# Nanobody recognition of a BON domain-containing protein

The target is a BON domain-containing protein from a Caldilineaceae bacterium.

Target sequence: MKQIDNLSRDGPTWYRITIQGRLDPQWSAWFDGLTIRCDGDGRTVLEGPIADQPALHGVIKKIRNLGLPLLTVTPVDGDETA

Starting nanobody, numbered sequentially along the chain: QVQLQESGGGLVQPGGSLRLSCAASGDISGIKVNGWYRQAPGHQRELVAVKISEDLADYTESVKGRFTISRDNARKMVYLQMNSLKPEDTAVYYCNAEESTRASGYDEDYGYWGQGTQVTVSS

In silico complex, binder last:
């Protein structure tokens, strides 16, 4: 019988995080290597794997510490990661 | 294990300058990020400045152009040069050192912190 992994606890979960304001992509190192790109509307998108919930909360806290309004936090489902 | 100690705080008139120092002891080879935070009575601790490389630093908006973070790894020192000080800069200033995103990401007290140094800007 083939095993189906419907509830994966393996590896990190990918997130797409949108913030208001511009953040230089060089900040990627402070955000655990997340990809950083700016939108045309003065928003920034941080994307990538986040190891666990403490790591996610750390990213969110760093966004708050920079004074950048958090707009969305959207996990990518395990079957359809980017 | 890293221990941090701030110095250089004091009383200064508006428009004056101070240079805060943060001396580190222990093995700093794993430190990725250095920062300065401040806390005024009745307020939450807020970020003042953060430095992640020789060429990359950022500051909270209210201090941009007035404050400069710098680092001397050979002496295990981090500095905050504060110019054009204003009464609203009055606070206890803390230095911070972080090893990684995971170490810094879960708890507000994560990473290494000094005991703080008081800066008072008053006529």
């Amino acid at each position: 019988m083939k095993q189906i992994d419907n509830l994966s606890r393996d590896g990190p979960t990918w997130y797409r995080i949108t913030i208001q304001g511009r953040l230089d992509p060089q900040w990627s190192a402070w955000f655990d290597g997340l990809t950083i790109r700016c939108d045309g509307d003065g928003r920034t998108v941080l994307e990538g794997p986040i190891a666990d919930q403490p790591a996610l909360h750390g990213v969110i806290k760093k966004i708050r510490n920079l004074g950048l309004p958090l707009l969305t936090v959207t996990p990518v489902d395990g079957d359809e990661t980017a | 294990q890293v221990q941090l100690q701030e110095s250089g705080g004091g009383l200064v008139q508006p428009g004056g300058s101070l240079r805060l120092s943060c001396a580190a002891s222990g093995d700093i080879s794993g430190i990725k990020v250095n920062g300065w935070y401040r806390q005024a009575p009745g307020h939450q601790r807020e970020l003042v400045a953060v430095k992640i490389s020789e060429d990359l630093a950022d500051y909270t908006e209210s201090v941009k152009g007035r404050f400069t973070i710098s680092r001397d790894n050979a002496r295990k020192m981090v500095y905050l040069q504060m110019n054009s000080l204003k009464p609203e800069d009055t606070a206890v200033y803390y230095c911070n050192a972080e090893e990684s995103t995971r170490a810094s990401g879960y708890d507000e007290d994560y990473g290494y912190w000094g005991q703080g140094t008081q800066v008072t800007v008053s006529s």

Every structure and binding outcome here is a computed prediction, with no measurement behind it.

## Mutant 1

The binder's CDR3 takes T101P and G105D, and the pair is predicted to impair binding. Proline restricts the loop and aspartate adds a charge, but neither this mutant nor the starting design docks reliably, so contacts cannot explain the decline. The starting design remains the incumbent.

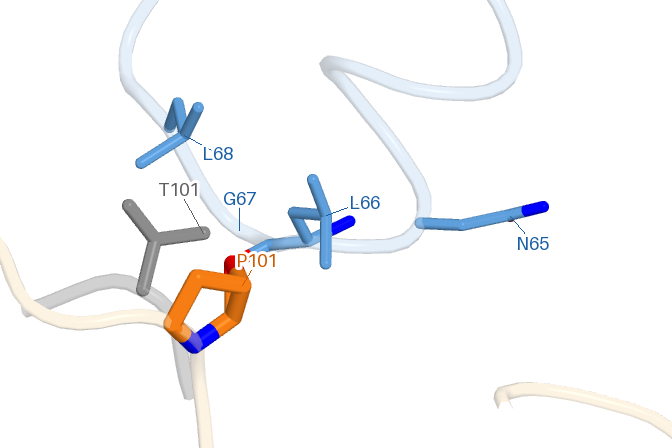
T101P near target N65, L66, G67 and L68, with the old binder laid onto the new pose, the old side chain gray, the new one orange and target residues blue. Dashes in these pictures mark polar contacts in a single prediction; a bond that most other predictions lack is treated as absent in the text.

## Mutant 2

Compared with the incumbent, V33M in CDR1 with T101L, S104W and E108D in CDR3 produces looser predicted binding. The added hydrophobic bulk still yields no settled pose, and the replacements are discarded.

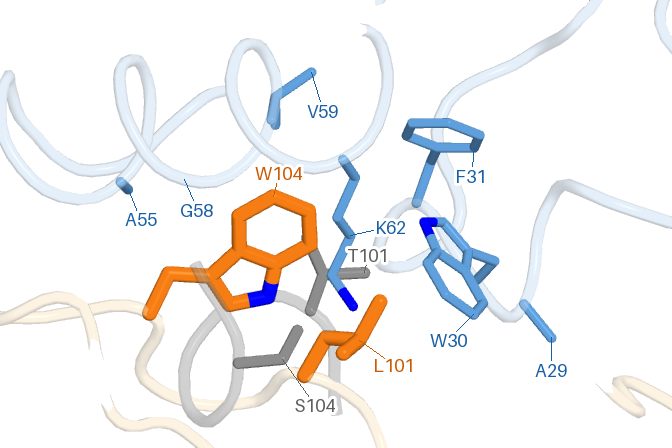
S104W and T101L near target W30, F31, V59 and K62, with the old binder overlaid on the new pose.

## Mutant 3

For D58L in CDR2 with T101N, R102G and G105S in CDR3, predicted binding is much higher. A defined pose emerges, in which binder L58 rests against target Q26 and W27 and binder S105 makes a backbone hydrogen bond to target K61. Binder N101 grazes target A29 and D32, and binder G102 also brushes that aspartate.

Exchanging a carboxylate for leucine beside a tryptophan plausibly makes this surface easier to bury, although no replacement is tested alone. All four carry forward into the new incumbent.

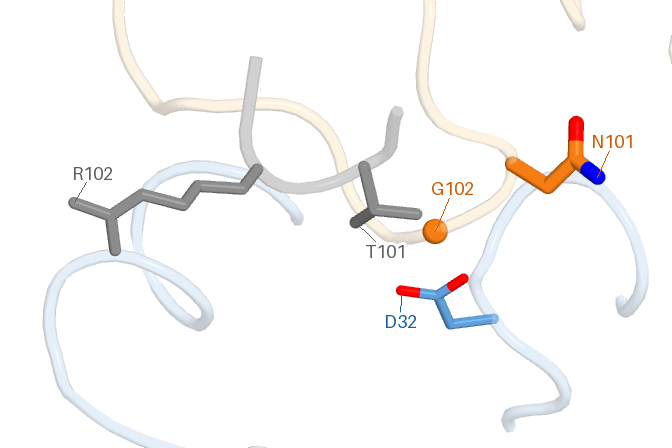
T101N and R102G near target D32, with the old binder overlaid on the new pose.

## Mutant 4

According to the model, V50M and Y59W in CDR2 with S105Q and E108W in CDR3 likely diminish binding greatly. In the incumbent, V50 lies against target W27 and W30, while E108 contacts target K61 and forms a salt bridge with target R64. The mutant no longer docks reliably, perhaps because of crowding or the missing charge, and the incumbent stays.

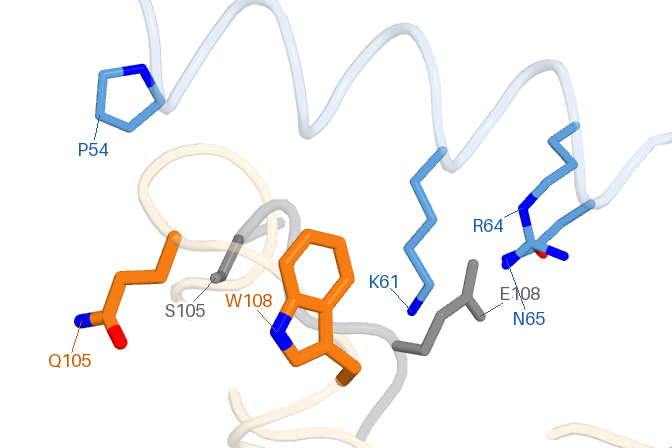
E108W and S105Q with target P54, K61, R64 and N65.

## Mutant 5

Modeled here are E98W, S104T, S105D and Y106P, all in CDR3, and they appear to impair binding severely. The incumbent's Y106 leans on target P54 and H57, whereas the mutant has no dependable pose. Proline removes the aromatic ring and constrains the backbone, which may contribute. The mutant is set aside.

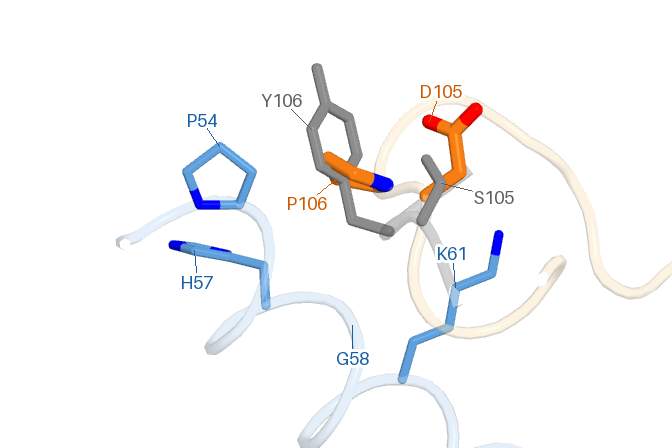
Y106P and S105D with target P54, H57, G58 and K61.

## Mutant 6

Relative to the incumbent, L58V with Y106K gives much looser predicted binding. Valine keeps leucine's contacts with target Q26 and W27, but lysine only skims target P54 and leaves H57. Binder S105 and D107 lose their backbone hydrogen bonds to target K61, and binder E108 loses its salt bridge. The pattern suggests a loosened CDR3, and neither replacement is kept.

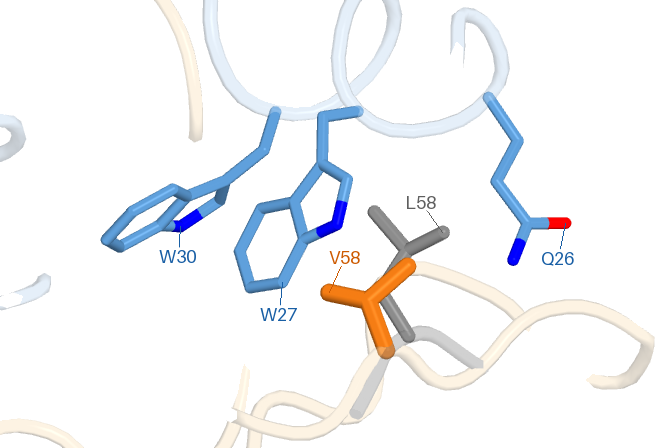
L58V with target Q26, W27 and W30.

## Mutant 7

For L58W with G102L, computed binding is much lower. The pose shifts as tryptophan meets target W27 and L66 in place of Q26 and W27, and leucine presses on target D32. Binder E98 gains a hydrogen bond to target W30 and a salt bridge with target K62. However, framework L47 loses its packing against target W27 and its backbone hydrogen bond with target N65. The new contacts apparently fail to repay the displacement, so the incumbent holds.

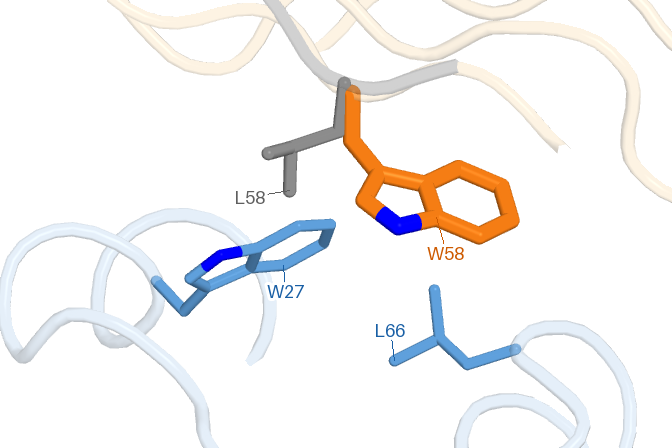
L58W near target W27 and L66, with the old binder overlaid on the new pose.

## Mutant 8

The model indicates that L58Y with Y106W likely diminishes binding sharply. Tyrosine at 58 trades target Q26 for L66, as tryptophan does. Binder W106 retains target P54 and H57, yet binder S105 loses its hydrogen bond and E108 parts from target K61 and R64. Larger rings may keep local contacts while unseating other residues. Both replacements are dropped.

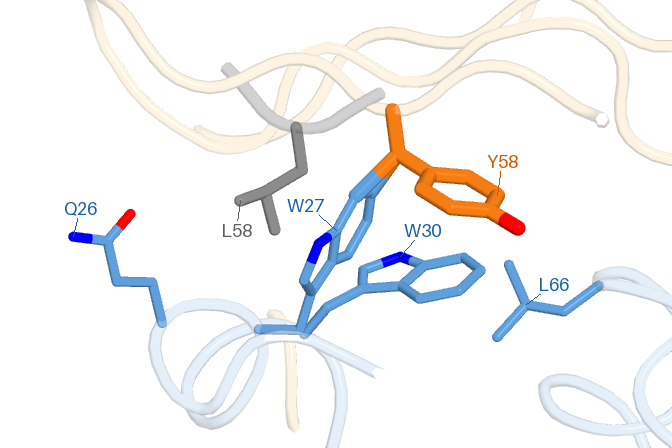
L58Y with target Q26, W27, W30 and L66.

## Mutant 9

This model carries S104D and E108R in CDR3, which appear to impair binding greatly. Neither new residue holds a steady contact, and the loop's backbone hydrogen bonds to target K61 vanish. Arginine replaces an acid that sits by target K61 and R64, so charge repulsion is a reasonable inference. The incumbent is unchanged.

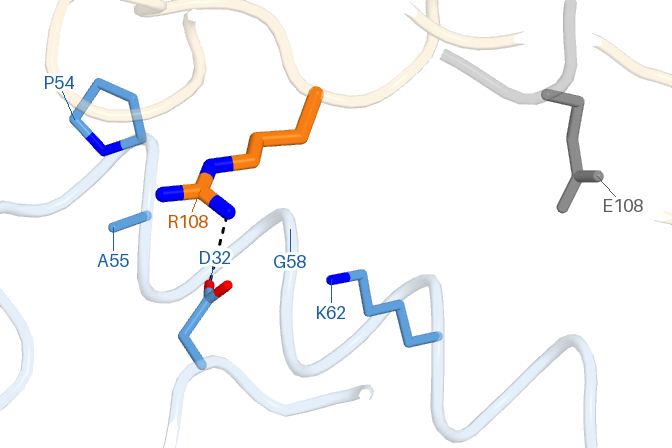
E108R with target D32, P54, A55, G58 and K62, the old binder overlaid on the new pose.

## Mutant 10

Set against the incumbent, I52V in CDR2 with G102Y produces roughly equivalent predicted binding. Valine preserves isoleucine's packing against target A29 and W30, and tyrosine only brushes target D32 and A55. Binder S105 loses its hydrogen bond to target K61 at no evident net cost, which suggests that the bond is dispensable. With no gain, the incumbent stays.

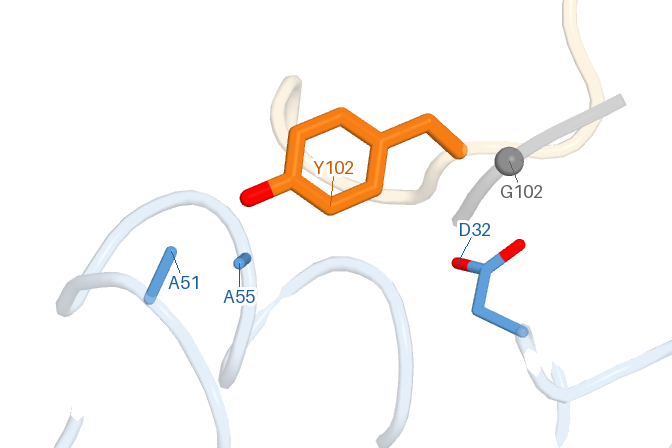
G102Y with target D32, A51 and A55.

## Mutant 11

For L56V in CDR2 with Y106R, predicted binding is lower. Valine gives up leucine's light touch on target Q26 and A29. Arginine keeps target P54 and forms a salt bridge with target D52, but leaves H57. That ion pair may be a poor exchange for the lost packing, and the mutant is not retained.

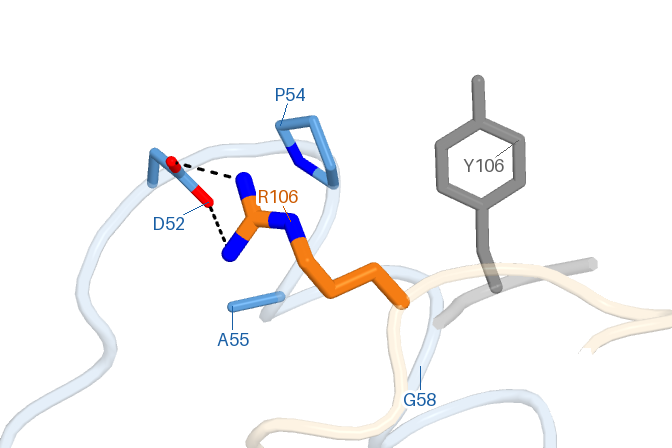
Y106R near target D52, P54, A55 and G58, with the old binder overlaid on the new pose.

## Mutant 12

By the model's account, V50G, I52T, Y106F and Y110F likely diminish binding greatly. No reliable pose remains. The CDR2 replacements strip nonpolar surface from positions that cover target W27, A29 and W30. This is a plausible cause, though it cannot be separated from the loss of the CDR3 hydroxyls. The incumbent stands.

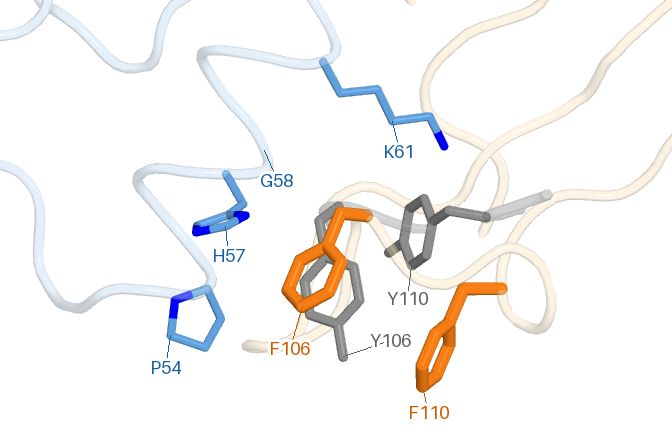
Y106F and Y110F with target P54, H57, G58 and K61.

## Mutant 13

Modeled together, L58P, Y59Q, A103G and S105R appear to impair binding severely. In CDR2, proline still meets target Q26 and W27, and glutamine gains a backbone hydrogen bond to that tryptophan. The visible losses lie in CDR3, where G103 has no steady partner, R105 only grazes target K61, D107 loses its hydrogen bond and E108 its salt bridge. An arginine may be unwelcome at this basic patch. Nothing carries forward.

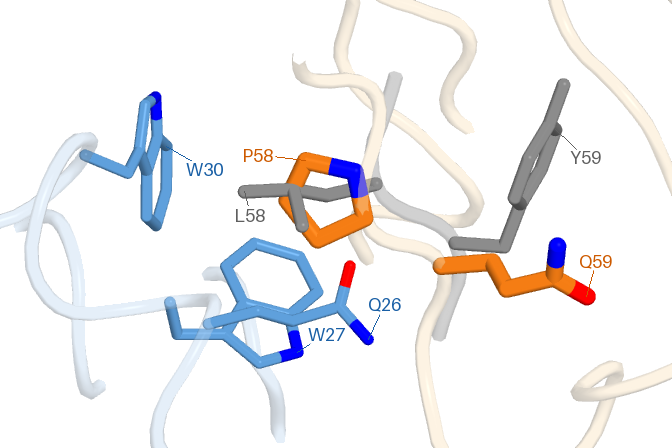
L58P and Y59Q with target Q26, W27 and W30.

## Mutant 14

Compared with the incumbent, L56F with A103F yields looser predicted binding. Both rings turn glancing contacts into packing, binder F56 against target Q26 and A29, and binder F103 against target F31, D32 and K62. Binder E108 loses its packing against target K61, but the contacts do not clearly account for the decline. The incumbent remains.

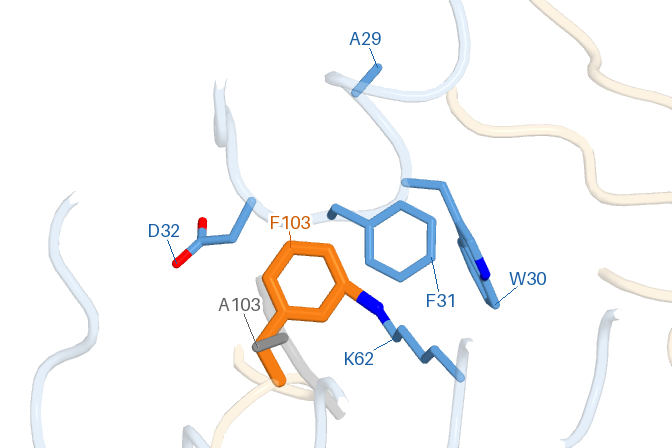
A103F with target A29, W30, F31, D32 and K62.

## Mutant 15

For I28T in CDR1 with S105Y, Y106D and E108D, computed binding is lower. Binder position 28 has no steady contact before or after. Its CDR3 companions at 105 and 106 swap roles, with Y105 taking over target P54 and H57 and D106 making the backbone hydrogen bond to target K61. Binder D108 lacks the salt bridge to target R64, possibly because aspartate is too short. The mutant is discarded.

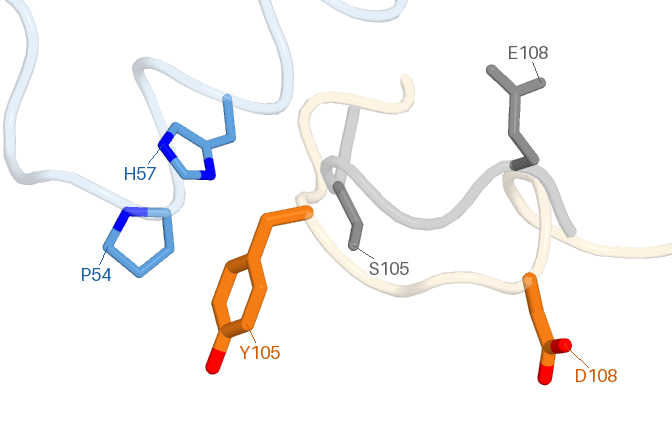
S105Y and E108D with target P54 and H57, the old binder overlaid on the new pose.

## Mutant 16

The prediction for L56Y, Y59R, N101W and G102P is that they likely diminish binding sharply. Binder Y56 gains a hydrogen bond to the backbone of target Q26, W101 settles against target A29 and W30, and P102 meets target D32. Binder position 59 still only brushes target W27. These fuller contacts do not explain the result, and the incumbent is kept.

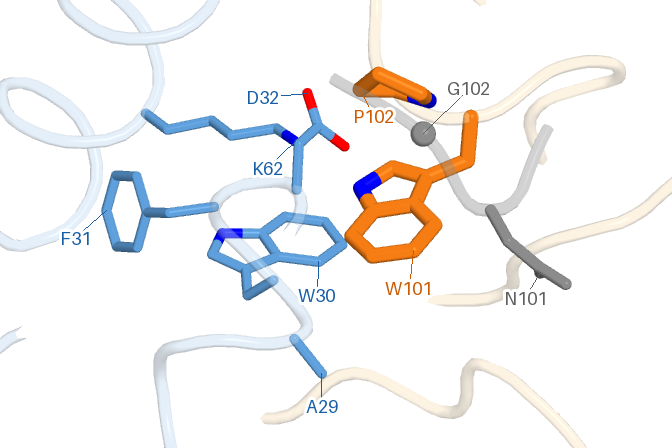
N101W and G102P with target A29, W30, F31, D32 and K62.

## Mutant 17

Here the model tests V33L in CDR1 with E98D in CDR3, and they appear to impair binding greatly. Both positions lose their light contact with target W30. Binder L47 gains target L66, while binder D107 loses its hydrogen bond to target K61. So large a penalty for conservative replacements suggests a tight shape requirement near target W30. Neither is adopted.

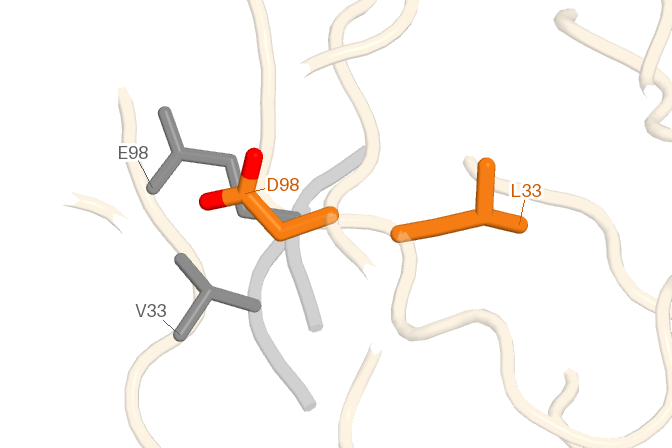
V33L and E98D, with the old binder overlaid on the new pose and no target residue close enough to draw.

## Mutant 18

Against the incumbent, G102R with Y110D in CDR3 produces tighter predicted binding. Arginine, the starting residue at 102, lightly touches target D32 and K62, and aspartate gives up tyrosine's faint contact with target K61. The packing gains arise elsewhere, as binder L47 meets target L66 and binder A103 meets target G58 and V59.

The backbone hydrogen bonds to target K61 disappear, as does the contact of binder Y106 with target H57. The loop seems to reseat favorably, though neither replacement can take the credit alone. Both are kept.

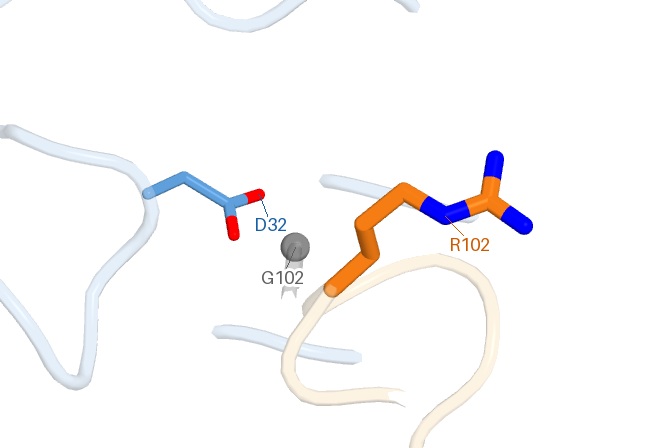
G102R with target D32.

## What the target wants from a binder

Mutant 18 is the best design overall. It differs from the start by D58L, T101N, G105S and Y110D, has a confidently modeled interface, and is predicted to bind far better.

Final sequence: QVQLQESGGGLVQPGGSLRLSCAASGDISGIKVNGWYRQAPGHQRELVAVKISEDLALYTESVKGRFTISRDNARKMVYLQMNSLKPEDTAVYYCNAEESNRASSYDEDDGYWGQGTQVTVSS

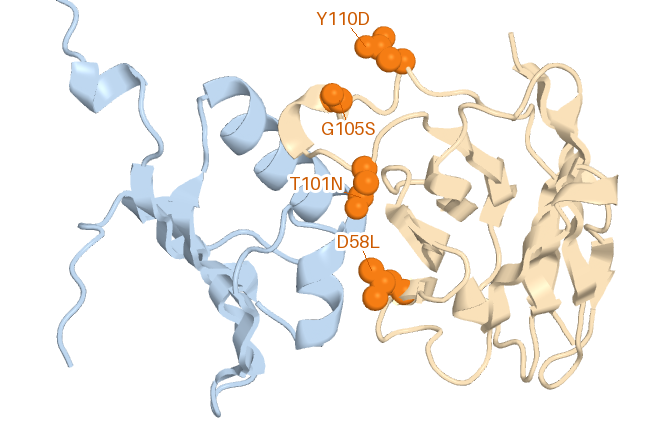
The whole final complex, with the target pale blue, the binder pale orange and side chains that differ from the start as orange spheres.

The predictions favor medium-sized aliphatic side chains around target W27 and W30, supplied by binder V33, L47, V50, I52 and L58. Valine appears tolerable at 52. Every mutant that exchanges L58 for valine, proline, tyrosine or tryptophan fares much worse, although each carries other replacements too.

In CDR3, they favor compact residues at 101, 103 and 104 and a tyrosine at 106. In the final complex, binder N101 hydrogen-bonds to the backbone of target A29 and packs against target W30. Binder A103 fits against target G58 and V59 and makes a backbone hydrogen bond to target D32, while binder S104 meets target P54 and A55. Binder Y106 now lies against target W30, K61 and K62 and hydrogen-bonds to target N65.

The framework also contributes. Binder Y37 packs against target N65, the backbone of binder L47 hydrogen-bonds with that same residue, and binder K64 pairs with target D24. Glutamate is the prudent choice at binder position 108, since every mutant replacing it fares worse, although its salt bridge is not among the final model's main contacts.

The predictions argue against stripping the aliphatic cover from the target's tryptophans, placing positive charge beside target K61 and R64, and adding bulky rings merely to gain contacts. Because the replacements always come in groups, each of these preferences is an inference from combinations.